Changing a minibinder against the delta subunit of DNA polymerase III

The target is the delta subunit of Staphylococcus DNA polymerase III, or possibly one domain of it. The site is mostly helical and mixes nonpolar side chains with charged and polar ones. The binder is an 84-residue miniprotein. All structures and binding effects described here come from computation, not from experiment.

Target sequence: NRSLEHNLFLLTEYIQKNNKVKAIQLVKDLIAMKEEPIKLLALITSNYRLFYQSKILSQKGYSGQQIAKTINVHPYRVKLALNQARHYHLESLLNIIDSCAETDYKLKSSYMDKQLILELFILSL

Starting binder: MARRRSRRERIPNLVPLFPAIVAAAPAVKNGASKKEIKKKLKKVEEELEKIDEEDAGRMMYIIGGDEAMTEVFAKQYSKVRRRR

This is the structural model for those sequences.
């Protein structure tokens, strides 16, 4: 099986390409494989955080290896993050991260089905 | 969280804050000179003065649990709030 980290990068790629059908199906598959929606959201958040951090540091002149050392992430992950981040404005990444925070609150405080909350979040991106 | 601010209202002020935190965190962690640490922390403080509480919350989410960055942010944000 693909690692969870790999699946979450694939998910962000589907979202970036506006392939909501595949993004939703991947979320459904992961939950069917016993992944917790709150944990999935945390990992999604981590990826968008990495995109933002990498993009803004790159704009300040940091190399990919300097970024990796600075934020304590493997250089290969920074390379992948920069490739995806070039498709986003910083404002877009901030808004996605804001939506992650809102969804995290909903998952912890709402009696709605957690999978539905996560799927609606994906559709809103 | 029910409240949303328009994304168009606030982006320019957040852009310099994260790099300032990034520059300060290793200096504090690795024991740069006290003069350099103070200079970098002052820069963080200056950028924090330009943002509101909602944007401060966003920055905490962007930092994402990094211990050194969290310490820098929390300390400097407390100073800014105390002066207001």
């Amino acid at each position: 099986n693909r690692s969870l980290e790999h699946n979450l990068f694939l998910l962000t790629e589907y979202i970036q390409k506006n392939n909501k059908v595949k993004a939703i199906q991947l979320v459904k598959d992961l939950i069917a494989m016993k992944e917790e929606p709150i944990k999935l959201l945390a990992l999604i958040t981590s990826n968008y955080r990495l995109f933002y951090q990498s993009k803004i540091l790159s704009q300040k002149g940091y190399s990919g290896q300097q970024i990796a050392k600075t934020i304590n992430v493997h250089p290969y992950r920074v390379k992948l993050a920069l490739n995806q981040a070039r498709h986003y404005h910083l404002e877009s990444l901030l808004n996605i991260i804001d939506s992650c925070a809102e969804t995290d609150y909903k998952l912890k405080s709402s009696y709605m089905d957690k999978q539905l909350i996560l799927e609606l979040f994906i559709l809103s991106l | 969280m029910a409240r949303r601010r328009s994304r168009r209202e606030r982006i320019p002020n957040l852009v310099p804050l994260f790099p300032a935190i990034v520059a300060a965190a290793p200096a504090v962690k690795n024991g740069a000179s006290k003069k350099e640490i103070k200079k970098k922390l002052k820069k963080v403080e200056e950028e924090l003065e330009k943002i509101d509480e909602e944007d401060a919350g966003r920055m905490m989410y962007i930092i994402g649990g990094d211990e050194a960055m969290t310490e820098v942010f929390a300390k400097q944000y407390s100073k800014v709030r105390r002066r207001r």

Each mutant is made from the best design so far, the current lead, and compared with it. Every change is in the binder.

What does P19L do, when Pro19 in the binder's first helix rests against the target's Ile56 and Lys60?

Prediction: The mutant comes out ahead and becomes the current lead. Leucine keeps the same partners, though some contacts elsewhere drop away. It may cover Ile56 and the hydrocarbon stem of Lys60 better, and it usually suits a helix better than proline.

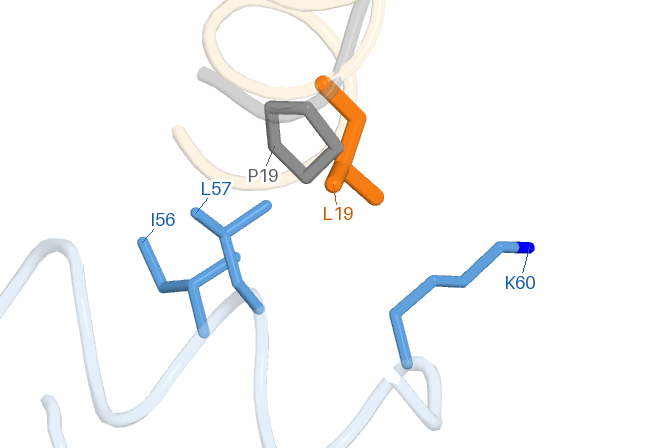
P19L beside target Ile56, Leu57 and Lys60, with the old side chain gray, the new one orange and target residues blue. The close-ups each come from a single predicted structure, whose polar contacts are dashed; some don't hold up in repeat predictions, and the text doesn't count them.

How do A2Y, Y61I and I62M fare together? Ala2 has no lasting target contact. In the third helix, Tyr61 lies against the target's Thr45, Ile97 and Ala101 and hydrogen-bonds through backbone to Arg49. Ile62 meets target Tyr52 and Leu94, with a backbone hydrogen bond to Gln53.

Prediction: Binding is predicted to weaken greatly, and the binder cannot be placed reliably. Reshaping two neighboring interface residues may spoil the fit, but their effects cannot be separated.

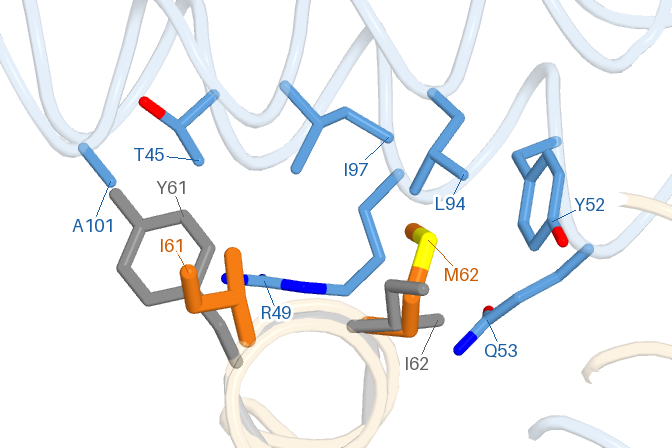
Y61I and I62M near target Arg49, Tyr52, Leu94 and Ile97.

What about L19F with M69P? Leu19 touches the target's Ile56 and Lys60, and Met69, in the fourth helix, touches target Ile71.

Prediction: This is a much poorer predicted binder. Phe19 reaches further, adding target Leu57 and Tyr62, but Pro69 loses hold of Ile71. Proline may also disturb its helix, so the phenylalanine is not necessarily to blame.

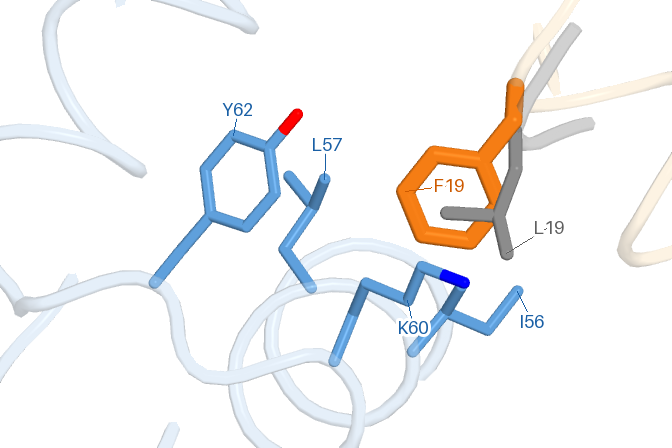
L19F among target Ile56, Leu57, Lys60 and Tyr62.

What follows from F18R, given that Phe18 in the first helix nestles against the target's Gln53, Ile56 and Leu57?

Prediction: The change is predicted to be strongly deleterious, and no dependable binding arrangement emerges. This largely nonpolar patch probably accommodates a ring far more readily than a charged group that needs water or polar partners.

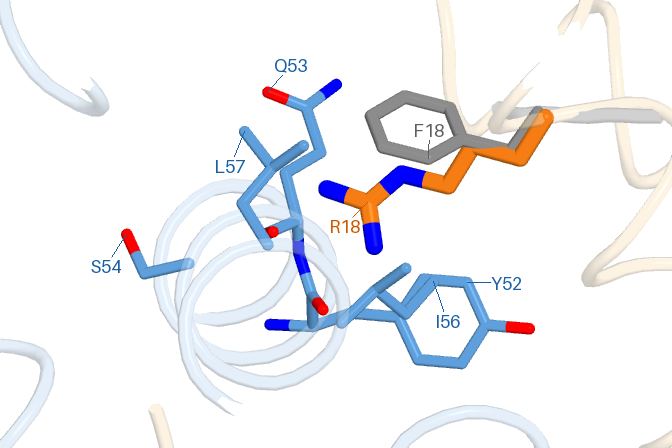
F18R, overlaid on the earlier pose, near target Gln53, Ile56 and Leu57.

Where do L19E and I63Y lead? Leu19 covers the target's Ile56 and Lys60, while Ile63 only grazes target Gln53.

Prediction: The mutant falls far behind in the prediction. Glu19 forms a salt bridge with Lys60 but leaves Ile56. Tyr63 merely brushes target Arg49 and Gln53, and binder Gly64 gains a backbone hydrogen bond to Arg49. An exposed salt bridge may be poor compensation for nonpolar packing, although Tyr63 could share the cost.

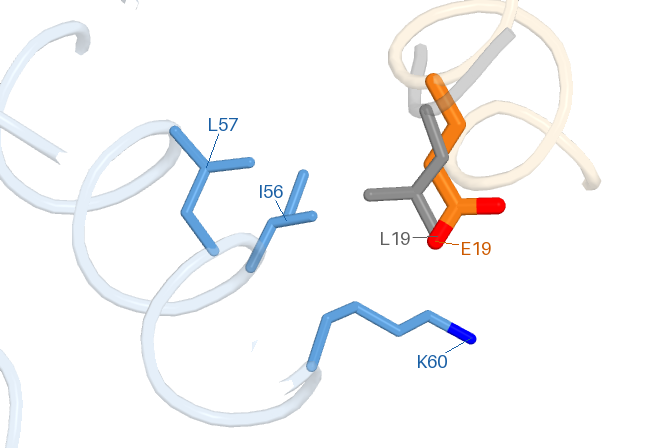
L19E beside target Ile56, Leu57 and Lys60.

What happens with Y61E and I62M? Tyr61 sits on the target's Thr45, Ile97 and Ala101, and Ile62 on its Tyr52 and Leu94.

Prediction: Predicted binding weakens sharply, with no trustworthy placement of the binder. A negative charge may be unwelcome on this mostly nonpolar surface. I62M is also present in the earlier mutant that could not be placed, making it another suspect.

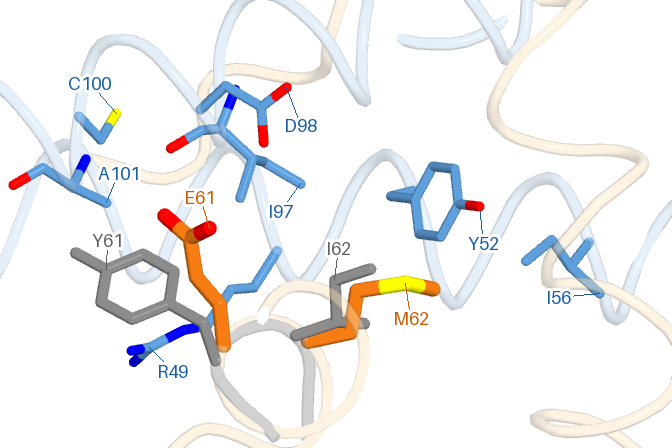
Y61E and I62M, overlaid on the earlier pose, near target Arg49, Tyr52, Ile97 and Ala101.

How does the first helix respond to V15K and F18L? Val15 touches the target's Ile56, and Phe18 spans its Gln53, Ile56 and Leu57.

Prediction: The pair is predicted to be highly deleterious. Lys15 stays on Ile56 and adds a hydrogen bond to target Gln59. Leu18 picks up target Tyr52 but loses Leu57, suggesting that it fills the patch less well than the ring.

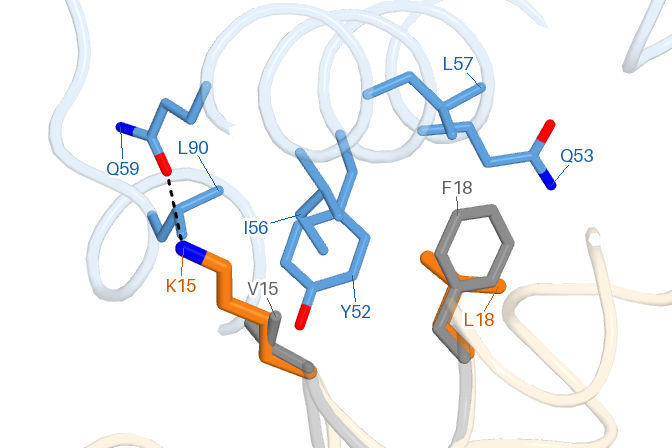
V15K and F18L near target Tyr52, Ile56, Leu57 and Gln59.

What is the effect of I11F, where the loop residue Ile11 leans on the target's Glu91?

Prediction: The change is predicted to be neutral and is not kept. Phenylalanine also leans on Glu91, and binder Ile62 regains a backbone hydrogen bond to target Arg49. The larger side chain seems to find little extra to hold.

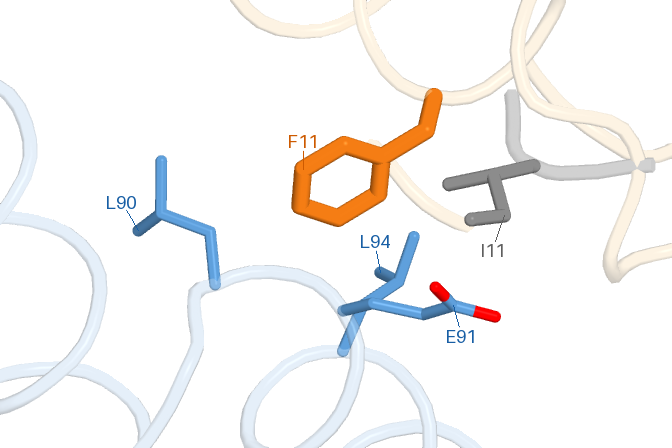
I11F beside target Leu90, Glu91 and Leu94.

What do E9D, F18I and Y61F do in combination? Glu9 skims the target's Glu91, Phe18 covers its Gln53, Ile56 and Leu57, and Tyr61 meets its Thr45, Ile97 and Ala101.

Prediction: The result is a far poorer predicted binder. Asp9 makes no lasting contact, Ile18 touches only target Tyr52 and Ile56, and Phe61 trades Ile97 for target Asp104. Losing the ring at 18 is a plausible cause, though it is not isolated here.

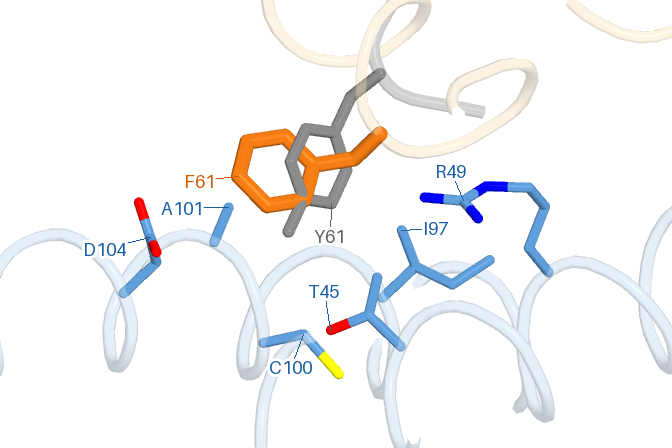
Y61F near target Thr45, Ile97, Ala101 and Asp104.

How does I11F fare alongside D66N? Ile11 rests on the target's Glu91, and the loop residue Asp66 hardly reaches target Ile71.

Prediction: Binding is predicted to strengthen, and both changes enter the current lead. Asn66 hydrogen-bonds to the backbone of Ile71, and Phe11 adds target Asn95. Binder Pro12 and Tyr61 gain target Leu94 and Cys100, respectively. Since I11F alone is neutral, D66N probably matters, by itself or in combination: its amide can donate a hydrogen bond, which charged aspartate cannot.

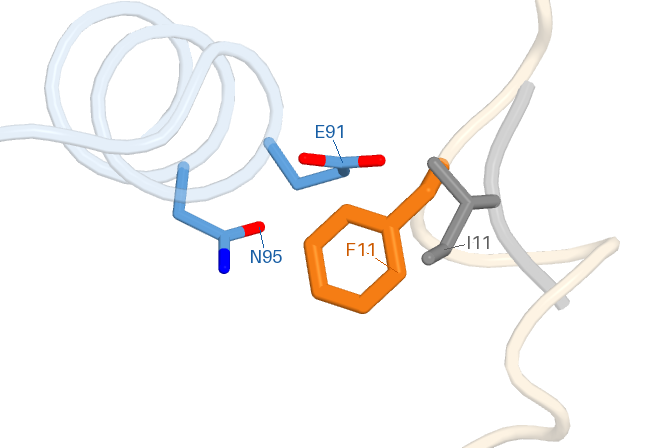
I11F beside target Glu91 and Asn95.

What comes of F11Q and L19Q, with Phe11 lying on the target's Glu91 and Asn95, and Leu19 on its Ile56 and Lys60?

Prediction: This mutant comes out behind in the prediction. Gln11 shifts to target Leu94, which binder Pro12 leaves, and Gln19 keeps leucine's partners. Polar amides may simply make less favorable packing surfaces at one or both positions.

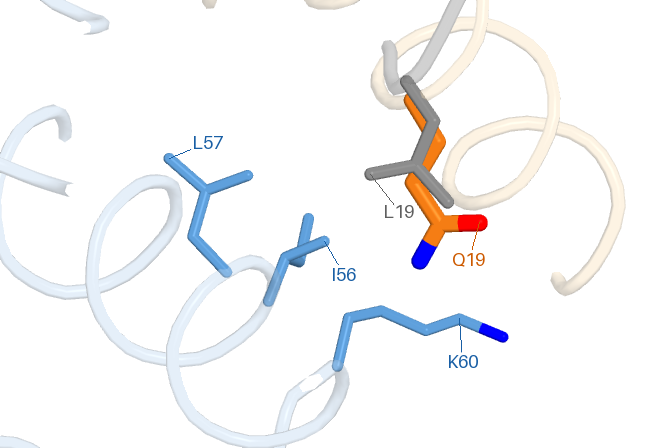
L19Q beside target Ile56, Leu57 and Lys60.

What about F11S and V15L? Phe11 contacts the target's Glu91 and Asn95, and Val15 its Ile56.

Prediction: The pair is predicted to weaken binding. Leu15 keeps Ile56, but Ser11 only brushes target Glu91 and Leu94. Although binder Arg58 and Ile62 now reach Leu94, serine may be too small to replace the lost packing.

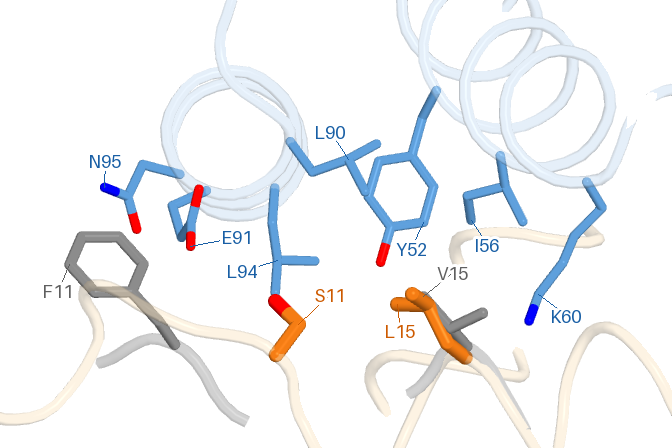
F11S and V15L near target Ile56, Glu91, Leu94 and Asn95.

How do R7S and F11L compare? Arg7 has no persistent contact in the current lead, while Phe11 meets the target's Glu91 and Asn95.

Prediction: The mutant draws level in the prediction, and the lead stands. Ser7 stays clear of the target, and Leu11 retains Glu91. A sizable nonpolar side chain seems sufficient at 11, with or without a ring.

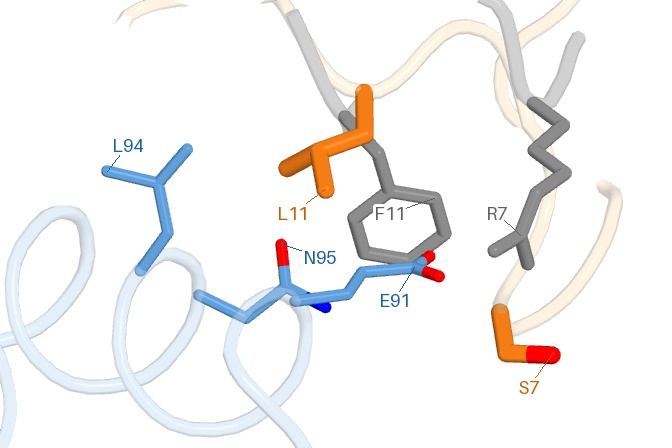
R7S and F11L with target Glu91, Leu94 and Asn95.

What happens with Y61Q and G64R? Tyr61 lies across the target's Thr45, Ile97, Cys100 and Ala101, and both it and Gly64 make backbone hydrogen bonds to target Arg49.

Prediction: Together they are predicted to be neutral and are not adopted. Gln61 keeps Ala101 and the backbone bond, and adds another hydrogen bond to Arg49. Arg64 lies against Arg49, bringing like charges close. Gains and losses may cancel, but tyrosine does not appear indispensable.

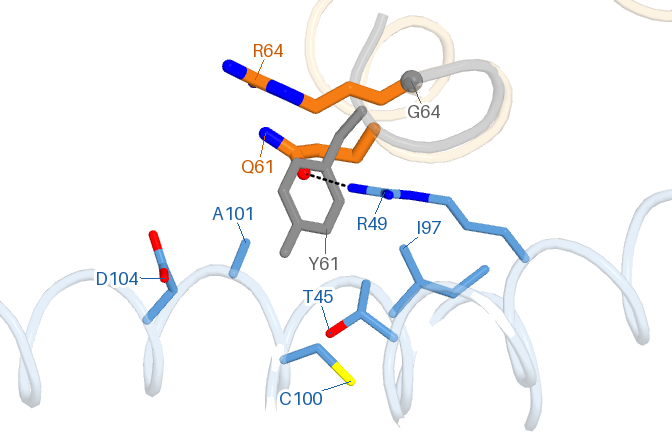
Y61Q and G64R near target Thr45, Arg49 and Ala101.

What does K35E do, when Lys35 in the second helix has no regular target contact?

Prediction: Predicted binding is essentially unchanged, so the lead stays. Glu35 is also out of reach, which probably explains why reversing the charge matters little. Binder Phe11 slips off target Glu91 without evident cost.

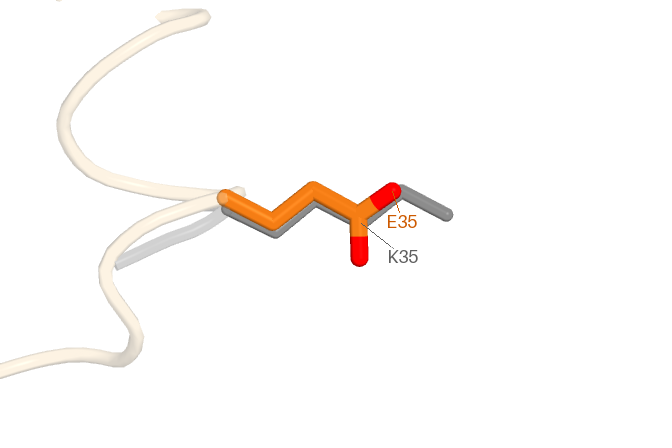
K35E, with no target residue near enough to draw.

Where do R10N, V15E and F18L take the design? Arg10 grazes the target's Asn95, Val15 touches its Ile56, and Phe18 covers its Gln53, Ile56 and Leu57.

Prediction: This is a poorer predicted binder. Asn10 loses contact, Glu15 remains on Ile56, and Leu18 again exchanges Leu57 for target Tyr52. The recurring pattern points to the missing ring, though charge beside Ile56 may also hurt.

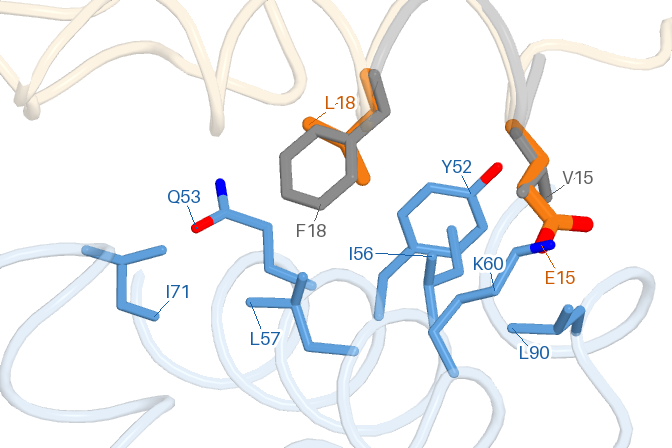
V15E and F18L near target Tyr52, Gln53, Ile56 and Leu57.

What follows from K38E, L41K and M60A? Lys38 and Leu41 in the second helix and Met60 in the third all lack steady contact with the target.

Prediction: The trio is predicted to be beneficial and joins the current lead. None of the new residues engages the target, so contacts do not explain the gain. An effect on the binder's own fold is possible.

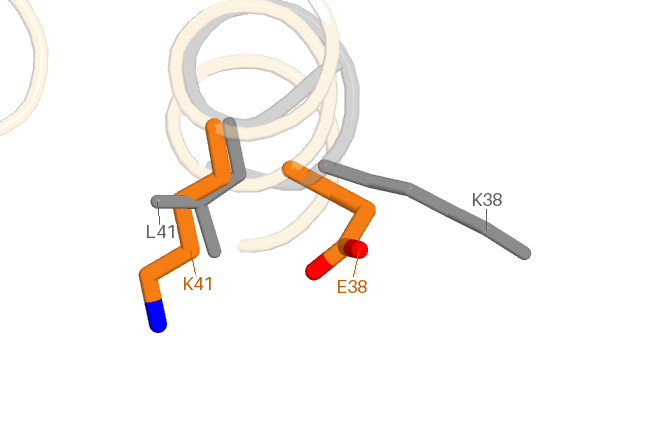
K38E and L41K, with no target residue near enough to draw.

How do V28I, I51V and I63L fare? Val28 and Ile51 sit off the interface, and Ile63 just skims the target's Gln53.

Prediction: The mutant ties in the prediction and is set aside. Leu63 skims Gln53 in turn, and the others remain out of contact. These conservative swaps apparently give the target much the same surface.

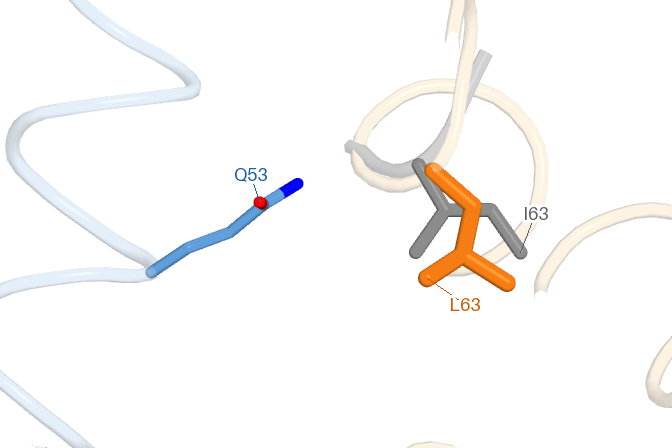
I63L beside target Gln53.

What do P26T and F73H do, given that neither Pro26 in the first helix nor Phe73 in the fourth holds a target contact?

Prediction: The mutant comes out ahead, and both changes are kept. Thr26 lightly touches target Thr70, which binder Val22 leaves, while His73 makes no lasting contact. Binder Lys29 now hydrogen-bonds to the backbone of target Lys69, Arg58 reaches target Leu94, and Gly64 bonds to target Arg49. Removing proline may let the first helix settle differently, but neither change is tested alone.

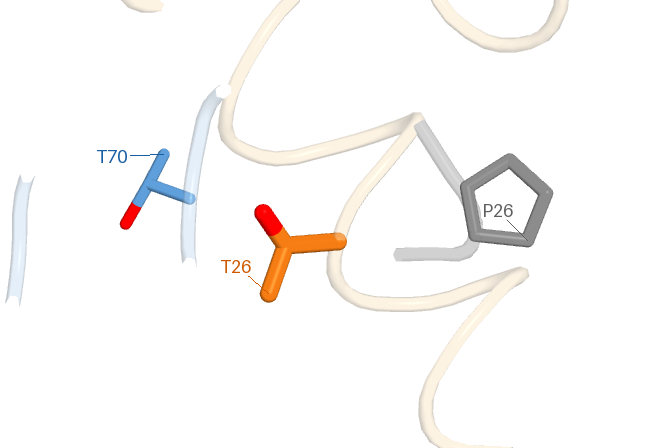
P26T beside target Thr70, with the old binder overlaid on the new pose.

That mutant is the best overall, carrying I11F, L19 from P19L, P26T, K38E, L41K, M60A, D66N and F73H. It is a far better predicted binder than the starting design, and its interface is modelled with confidence.

Final binder: MARRRSRRERFPNLVPLFLAIVAAATAVKNGASKKEIEKKKKKVEEELEKIDEEDAGRMAYIIGGNEAMTEVHAKQYSKVRRRR

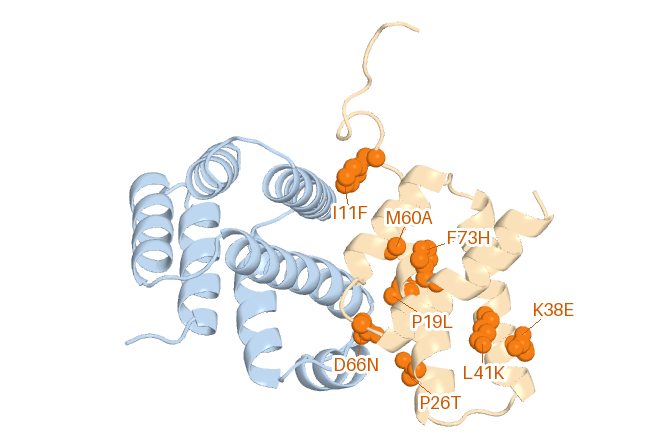
The final complex, with the target pale blue, the binder pale orange and changed side chains as orange spheres.

The predictions favor nonpolar cover for the target's Ile56, Leu57 and the stem of Lys60, supplied by binder Val15, Phe18 and Leu19. Phe18 has the strongest case, since every mutant replacing it falls behind. On the target's Leu90, Glu91 and Leu94, they favor a large nonpolar residue at binder position 11, where isoleucine, leucine and phenylalanine all serve.

Binder Tyr61 and Ile62 cover the target's Thr45, Tyr52, Leu94, Ile97 and Ala101, with backbone hydrogen bonds to Arg49 and Gln53. The predictions favor keeping Ile62, while position 61 tolerates glutamine when paired with Arg64. Around this core, binder Asn66 and Lys29 bond to the target's backbone at Ile71 and Lys69, Met69 rests on Ile71, and Arg7 and Arg58 pair with target Asp98, although Arg7 appears dispensable.

The predictions disfavor arginine at binder position 18. Less certainly, because these changes come in groups, they disfavor charge at 15, polar residues at 11 or 19, methionine at 62 and proline at 69. For this target, a new salt bridge or hydrogen bond is not expected to make up reliably for lost nonpolar packing.